The starting design is a 119-residue nanobody modelled against a MobA-like NTP transferase domain-containing protein from Bacteroidota. All three of its CDR loops, along with some framework, rest on a patch of helix, strand and loop.

Target sequence: MKNSETAIVILAAGSSSRLGSPKQLLHFKGKTLLQNVIDEALKVTENVIVVVGDENLEILKEIRNAEFIQNKKWETGMGSSVTEGLKFILKTFPHINQCIFSVCDQPFLTFDIFIKLIELKESSHKKIVACQYSETTGVPVLFDKKYFPELLSLYGNEGAKTLLKRFSDDVATVDFQKGSVDIDTADDYEKLEKYQI

Starting nanobody: QVQLVESGGGLVQAGGSLRLSCTASGRTLSIYASAWFRQAPGKEREFLATVIFSRGSTYYMDSVKGRFTISRDKGKNTVYLQMDSLKPEDTAVYYCTAVDADDTDPLYWGQGTQVTVSS

Structure prediction before any mutation:
């Protein structure tokens, strides 16, 4: 049941300075964090693109079954990876009419969250669908093509979350409480390993 | 200087076949992805198919799926469109595109090649 008009962009260009090694390559349930999210996204669509930073060449060797781009502008801010990912999607798959942005540091993210985003967009008639966890609204987040111009205009430290505030009347939310679990430090990873039953 | 040049267009009878090619040359362009579009007189430009050069992955619009085949030759920086079972409604100017692996900002376009399908 693959949705050919949806693209999923996995933002993997971030620094891992607090971990001392690339967090994208940390293992959970027998796969890297990055490959776990790639595999879940591929259950939803073939249009999966990974945006990596220029400095993480080892990450490229470990990507399986997904296309990737290197964002040479990754140090200019979070907005550049969103913009570069969407530019590539539109050049490569011009039929795309909605795009989901996701990250790889939410180890409990599964394909059902992506499906819920797509389904709620259709049923709510909202053009932005984000996840709600704890006191936060954030990734994964779906944007209809109506908002592609705004996503392409992001700059500096602006991320896709800026659009959630600006266009709040057109936002619906999917509950994803485990989305609040993210891997940023070595302590986070040690806690995660204890869950690998 | 990047140059995309399409070739292989022409006149063909309905039911026939044509093979288009598009060659990229110039400075050290490493093609990451390439696509074919077409534009009939008075119509909007229509996306047809794309290919990712590294993996050979392809995607087709339903209007041409099963009749058209996109392919590439990485060594020649060339993308092909094999068009079979041609119909008069396939008459259009066909354009290729390319995305540079080293800088994805620009989208390069060819100048187009005419395909005319007579009944």
């Amino acid at each position: 049941m693959k949705n050919s008009e949806t693209a999923i962009v996995i933002l993997a260009a971030g620094s891992s300075s607090r971990l001392g090694s690339p967090k994208q390559l940390l293992h959970f349930k027998g796969k890297t964090l990055l490959q776990n999210v790639i595999d879940e996204a591929l259950k939803v669509t073939e249009n999966v693109i990974v945006v990596v930073g220029d400095e993480n060449l080892e990450i490229l060797k470990e990507i399986r079954n997904a296309e990737f781009i290197q964002n040479k502008k990754w140090e200019t801010g979070m907005g550049s990876s969103v913009t570069e990912g969407l530019k590539f999607i539109l050049k490569t798959f011009p039929h795309i009419n909605q795009c989901i942005f996701s990250v790889c540091d939410q180890p409990f993210l599964t394909f059902d969250i992506f499906i819920k985003l797509i389904e709620l967009k259709e049923s709510s008639h909202k053009k932005i669908v984000a996840c709600q966890y704890s006191e936060t609204t954030g990734v994964p987040v779906l944007f209809d093509k109506k908002y592609f111009p705004e996503l392409l205009s992001l700059y500096g430290n602006e991320g896709a979350k800026t659009l959630l505030k600006r266009f709040s009347d057109d936002v619906a939310t999917v509950d994803f409480q485990k989305g609040s679990v993210d891997i940023d430090t070595a302590d986070d990873y040690e806690k995660l390993e204890k869950y690998q039953i | 200087q990047v140059q995309l040049v399409e070739s292989g267009g022409g006149l063909v009878q309905a039911g026939g076949s044509l093979r288009l090619s598009c060659t990229a040359s110039g400075r050290t362009l490493s093609i990451y992805a390439s696509a074919w579009f077409r534009q009939a007189p008075g119509k909007e430009r229509e996306f047809l198919a794309t290919v990712i050069f590294s993996r050979g992955s392809t995607y087709y619009m339903d209007s041409v799926k099963g009749r058209f085949t996109i392919s590439r030759d990485k060594g020649k920086n060339t993308v092909y469109l094999q068009m079979d079972s041609l119909k008069p409604e396939d008459t259009a100017v066909y354009y290729c595109t390319a995305v540079d692996a080293d800088d994805t900002d620009p989208l390069y376009w060819g100048q187009g090649t005419q395909v005319t399908v007579s009944s």

Numbering runs sequentially along each chain, with no antibody scheme. The binder's CDR1 lies against target Phe88, its CDR2 stretches from target Glu67 to Thr92, Phe93 and His95, and its CDR3 meets target Lys87 and Lys91. Two framework phenylalanines cover target Pro94. Every structure and outcome here comes from computer prediction, with nothing measured at the bench.

The first step pairs S54T and S57T in CDR2, where both serines only graze target Glu67. The double mutant should bind more avidly than the starting design, and both mutations stay. Each threonine hydrogen bonds to Glu67, and binder Ala33 now meets target Phe88. The added methyl groups may help orient the hydroxyls, though neither mutation can be credited alone.

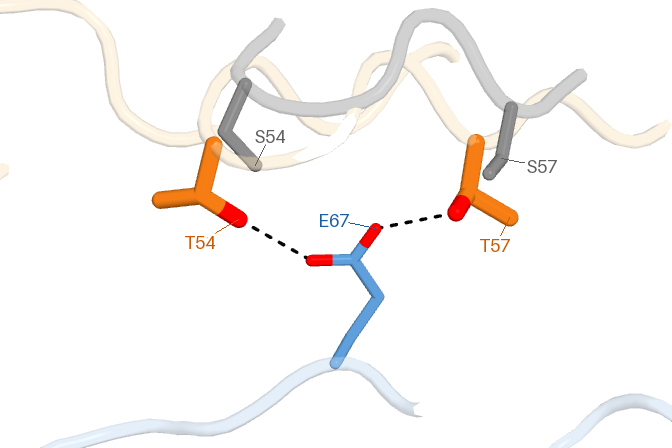
S54T and S57T beside target Glu67, with old side chains in gray, new ones in orange and target residues in blue. Only one of the repeated predictions is pictured each time, with dashes for its possible hydrogen bonds; some don't hold up in repeat predictions, and the text doesn't count them.

Y32I replaces a CDR1 tyrosine that leans on target Ile69 and Phe88 and hydrogen bonds to the backbone of target Phe68. All told, the variant is predicted to bind more strongly, and it becomes the best design so far. Ile32 keeps only the Phe88 contact, while binder Ile52 picks up target Thr92. A more compact hydrophobic side chain may let the neighbouring loop settle better.

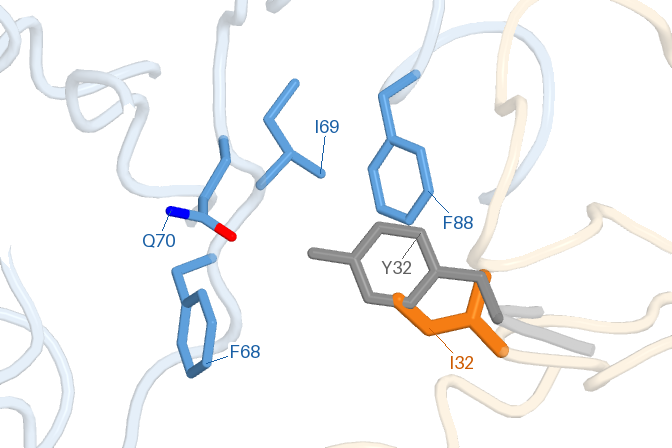
Y32I with target Phe68, Ile69, Gln70 and Phe88.

T57A trims a CDR2 threonine that rests against target Glu67 and hydrogen bonds to it. The predicted affinity, set against the best design so far, comes out far behind, so Thr57 stays. The pose shifts, bringing Ala57 against target Glu46 and pulling binder Ala33 and Ile52 off target Phe88. The threonine's polar contacts probably help keep the nanobody in register.

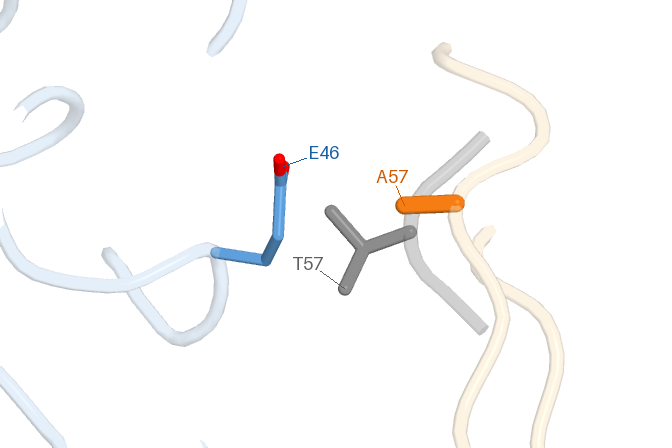
T57A near target Glu46, with the old binder laid onto the new pose.

Next comes I52P, at a CDR2 isoleucine nestled among target Glu67, Phe88, Thr92 and Phe93. This binder is expected to bind far more weakly than the best design so far and is dropped. No reliable pose emerges, so its contacts are unknown. Proline restricts the backbone and lacks an amide hydrogen, which could distort CDR2.

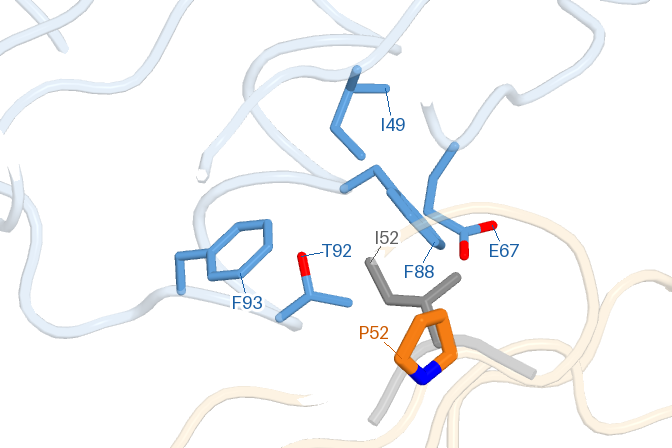
I52P laid onto the earlier pose, with target Ile49, Glu67, Phe88, Thr92 and Phe93.

A33V enlarges the CDR1 alanine that touches target Phe88. The mutant should bind much less avidly than the best design so far, and alanine stays. Its placement on the target is uncertain, but there may simply be no room for a branched side chain.

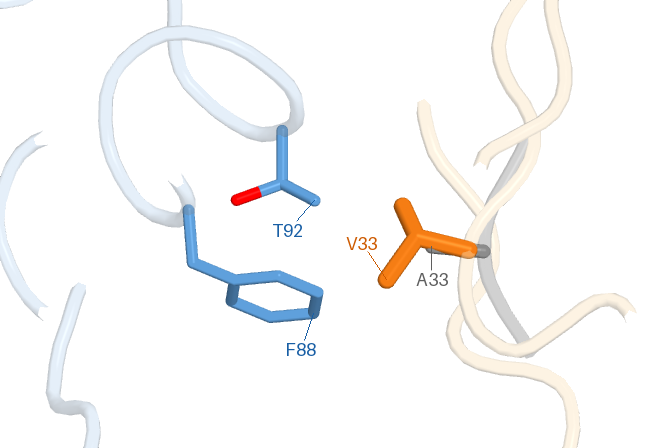
A33V laid onto the earlier pose, with target Phe88 and Thr92.

A33I changes the same alanine beside target Phe88, and A35R changes a nearby one with no consistent target contact. All told, the variant is predicted to bind far more weakly and is set aside. It has no trustworthy pose. Crowding at position 33 would fit the valine result, though the long, charged arginine could also be responsible.

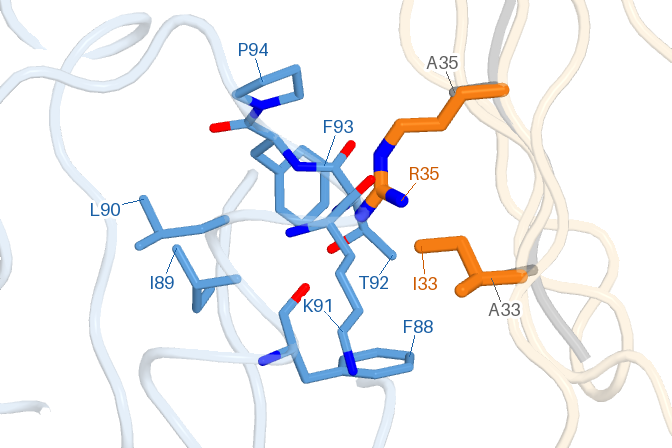
A33I and A35R laid onto the earlier pose, with target residues Phe88 through Pro94.

I52T and G56E arrive together in CDR2. The isoleucine sits among target Glu67, Phe88, Thr92 and Phe93, and the glycine's backbone hydrogen bonds to Glu67. The computed affinity comes out ahead of the best design so far, and both mutations carry forward. Thr52 hydrogen bonds to Glu67 and still touches Phe93, while Glu56 only brushes Glu67. Binder Thr54 gains a backbone hydrogen bond to that glutamate as binder Thr57 loses its side-chain bond to it. CDR2 may now hold the carboxylate more comfortably, but the two mutations' shares cannot be separated.

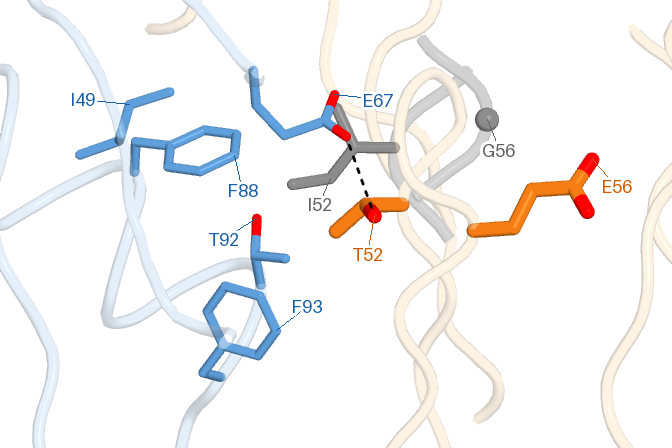
I52T and G56E with target Ile49, Glu67, Phe88, Thr92 and Phe93.

A33Q puts a longer, polar side chain on the alanine that now touches both Phe88 and Thr92 of the target. This binder is modelled as binding far more weakly than the best design so far and is discarded. It cannot be placed with confidence. Since greasy and polar replacements both fare badly here, size is the likely problem.

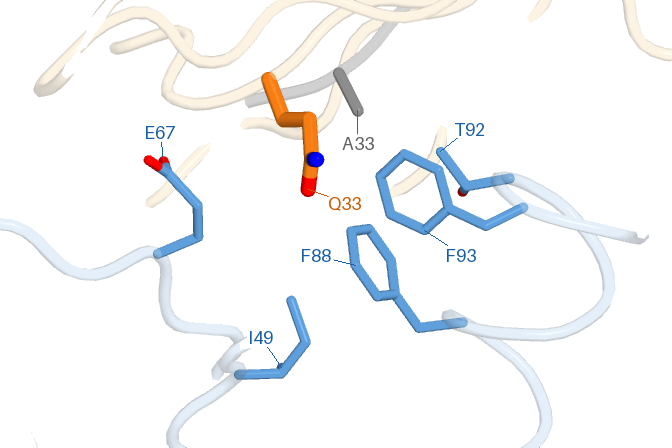
A33Q with target Ile49, Glu67, Phe88, Thr92 and Phe93.

The next step combines I32F and R55L. Binder Ile32 touches target Phe88, while Arg55 in CDR2 forms a salt bridge with target Glu46, hydrogen bonds to target Asn65 and lies along target Leu42 and Ala66. The mutant should bind much less avidly than the best design so far, so neither change stays. Phe32 reaches target Glu67 and Thr92 as well as Phe88. Leu55 keeps some packing and a backbone bond to Glu67, but gives up the salt bridge and the Asn65 hydrogen bond. That loss is a plausible cause, as is the return of an aromatic ring at position 32.

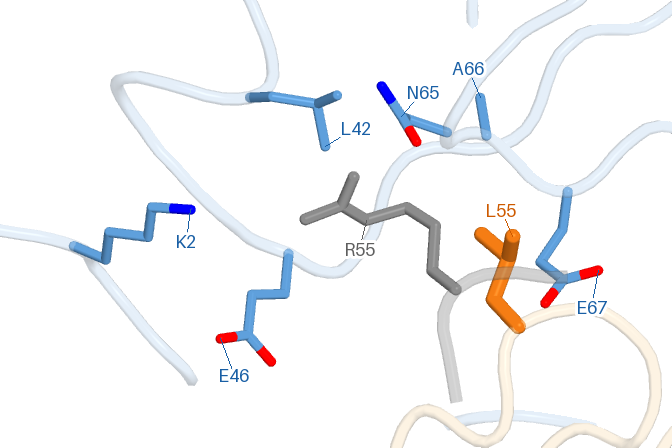
R55L with target Lys2, Leu42, Glu46, Asn65, Ala66 and Glu67.

D103N and D105V remove two negative charges from CDR3. Asp103 has no lasting target contact, whereas Asp105 forms salt bridges with target Lys73 and Lys87, close to the like-charged target Glu84. All told, the variant is expected to bind far more weakly, and both aspartates stay. Asn103 gains a hydrogen bond to Glu84, but Val105 only skims target Lys91. Losing the salt bridges probably outweighs any relief from repulsion, although the pair leaves this open.

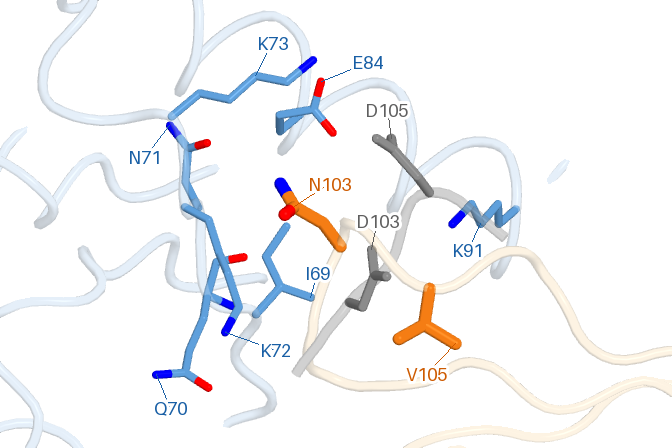
D103N and D105V with target Ile69 through Lys73, Glu84 and Lys91.

Y59V shrinks the CDR2 tyrosine lying against target His95. Its predicted affinity falls far behind that of the best design so far, and tyrosine stays. Val59 still touches His95 and adds target Phe93, while binder Ala33 loses target Phe88. These contacts do not explain so large a drop, though a broad ring may cover the histidine better.

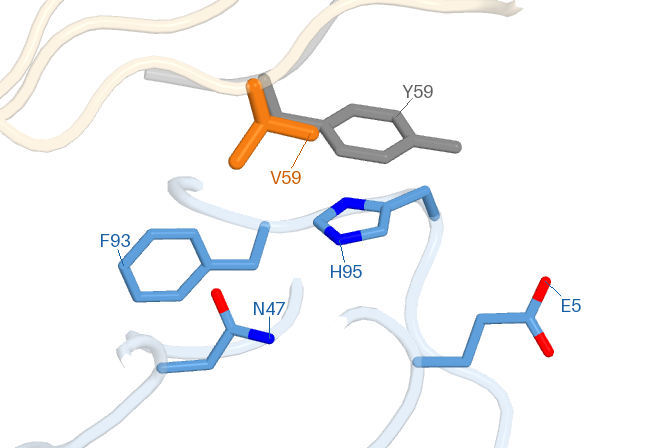
Y59V with target Glu5, Asn47, Phe93 and His95.

Y59L and D105S replace the tyrosine beside target His95 and the aspartate paired with target Lys73 and Lys87. This binder is predicted to bind far more weakly than the best design so far and is dropped. No dependable pose is found. Losing either the ring or the charge could be the cause, in line with the previous two steps.

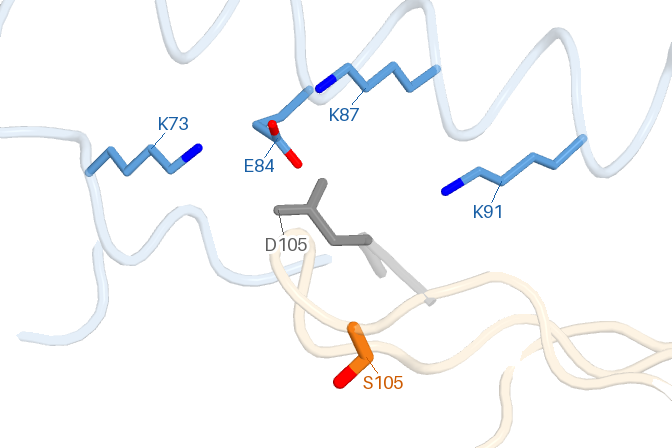
D105S laid onto the earlier pose, with target Lys73, Glu84, Lys87 and Lys91.

T52F replaces the threonine that hydrogen bonds to target Glu67 and touches target Phe93. The mutant should bind about as well as the best design so far, which keeps Thr52. Phe52 gives up the hydrogen bond but extends to target Ile49, Phe88 and Thr92. Extra hydrophobic packing seems to repay the lost polar contact.

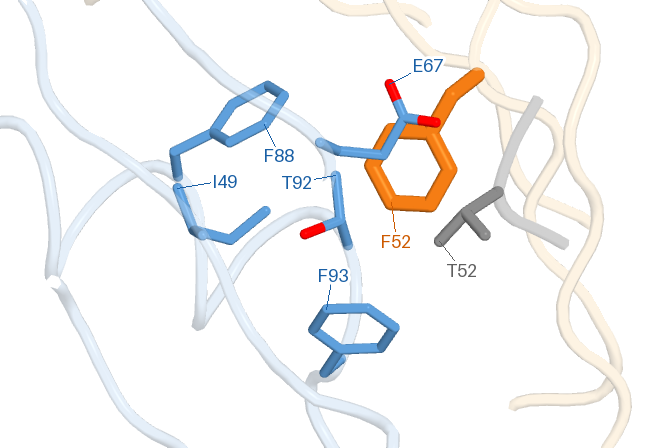
T52F with target Ile49, Glu67, Phe88, Thr92 and Phe93.

D102V changes a CDR3 aspartate whose backbone hydrogen bonds to target Lys72. All told, the variant is computed to bind more strongly, and the mutation is kept. Val102 makes only glancing contact with target Gln70 and Lys72. Binder Asp105 loses its salt bridge to target Lys87, and binder Ala33 leaves target Phe88, so the contacts do not account for the gain.

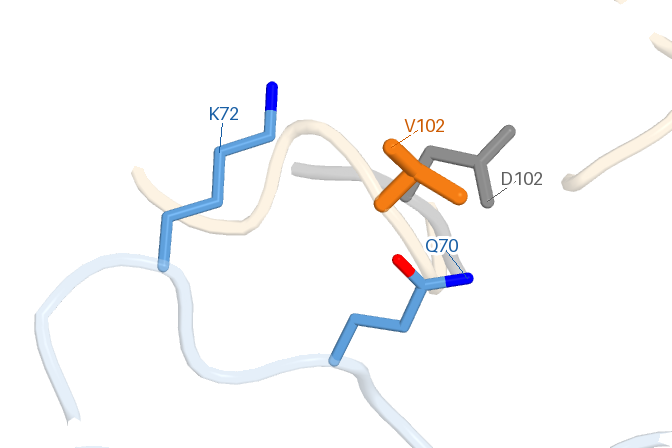
D102V with target Gln70 and Lys72.

T54D adds a charge where threonine rests on target Asn65 and Ala66 and hydrogen bonds to target Glu67 through both backbone and side chain. The modelled affinity, set against the best design so far, comes out far behind, so Thr54 stays. The pose is uncertain, but repulsion between the new carboxylate and Glu67 is a likely reason.

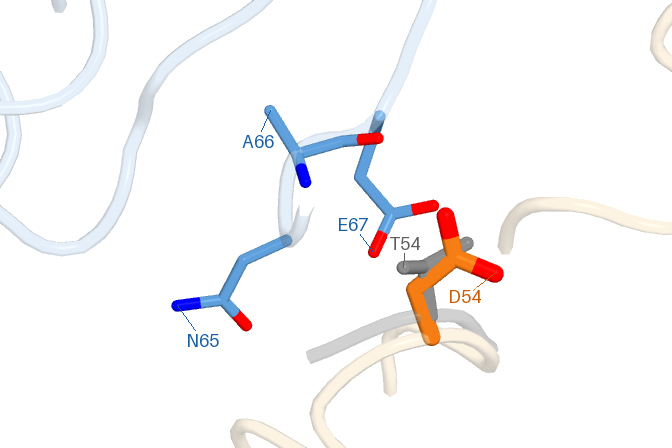
T54D laid onto the earlier pose, with target Asn65, Ala66 and Glu67.

T50N alters a CDR2 threonine that hydrogen bonds to the backbone of target Thr92 and fits against that residue and target Phe93. This binder is expected to bind far more weakly than the best design so far and is set aside. Asn50 keeps the hydrogen bond but loses the packing, which suggests that threonine's shape matters along with its hydroxyl.

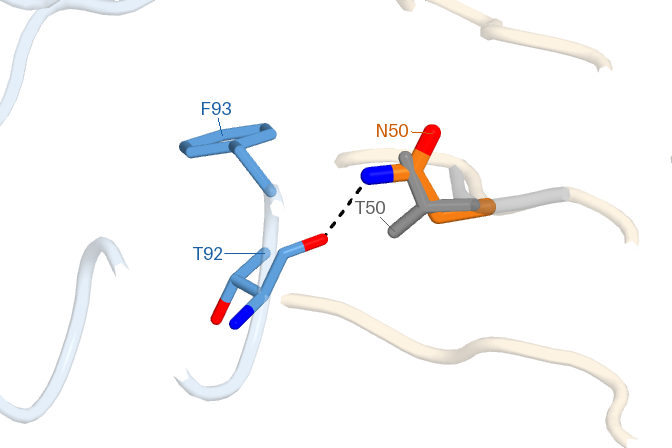
T50N with target Thr92 and Phe93.

T57P and T104D each replace a threonine. Thr57 by now hydrogen bonds to target Glu46, while Thr104 in CDR3 touches target Ile69 and hydrogen bonds to target Glu84 and, through its backbone, target Lys91. The mutant should bind much less avidly than the best design so far, and neither change is kept. Pro57 touches Glu46 without a hydrogen bond, Asp104 only grazes target Lys72, and binder Ile32 loses target Phe88. Each mutation removes a hydroxyl from beside a glutamate, so either could be to blame.

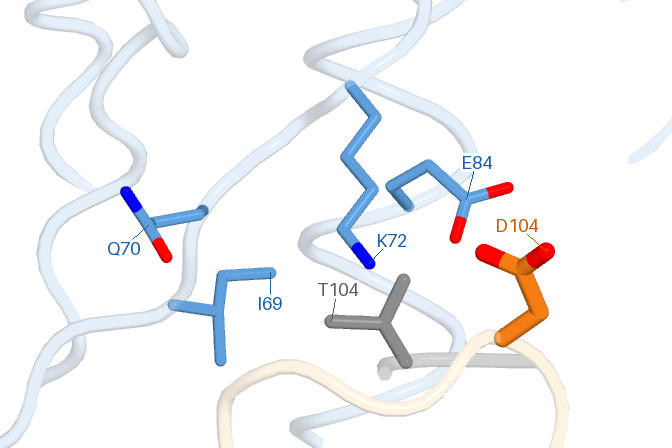
T104D with target Ile69, Gln70, Lys72 and Glu84.

The best design overall carries Y32I, I52T, S54T, G56E, S57T and D102V. It is predicted to bind far more strongly than the starting nanobody, and its interface is modelled with confidence.

Final nanobody: QVQLVESGGGLVQAGGSLRLSCTASGRTLSIIASAWFRQAPGKEREFLATVTFTRETTYYMDSVKGRFTISRDKGKNTVYLQMDSLKPEDTAVYYCTAVDAVDTDPLYWGQGTQVTVSS

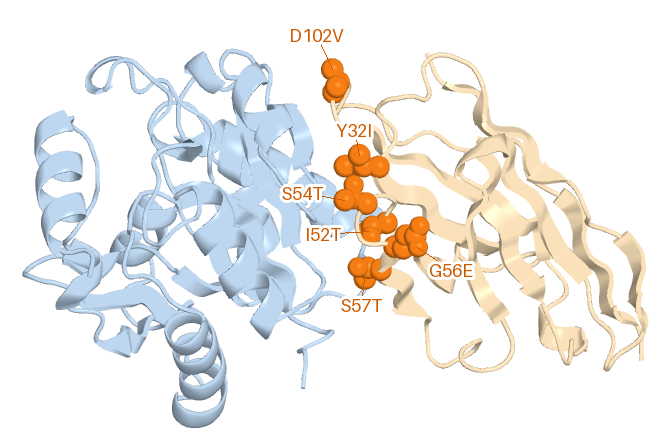
The whole final complex, with the target in pale blue, the binder in pale orange and side chains that differ from the start as orange spheres.

Against this target, the predictions favor a CDR2 rich in hydrogen bond donors. Binder Thr52 and Thr54 engage target Glu67, while binder Arg55 and Thr57 engage target Glu46. Beside that polar patch they favor closely fitted packing: binder Ile32 on target Phe88, binder Thr50 on target Thr92 and Phe93, and binder Tyr59 on target His95, with a small alanine at binder position 33. In CDR3 they favor valine over aspartate at 102 and, on the evidence of paired mutations only, Thr104 facing target Glu84 and Asp105 facing target Lys73.

Binder position 52 has some freedom, accepting phenylalanine about as well as threonine. The predictions argue against proline there, against extra bulk at 33, against a negative charge at 54, and against swaps that strip the hydroxyl from 57, the ring from 59 or the snug packing from 50.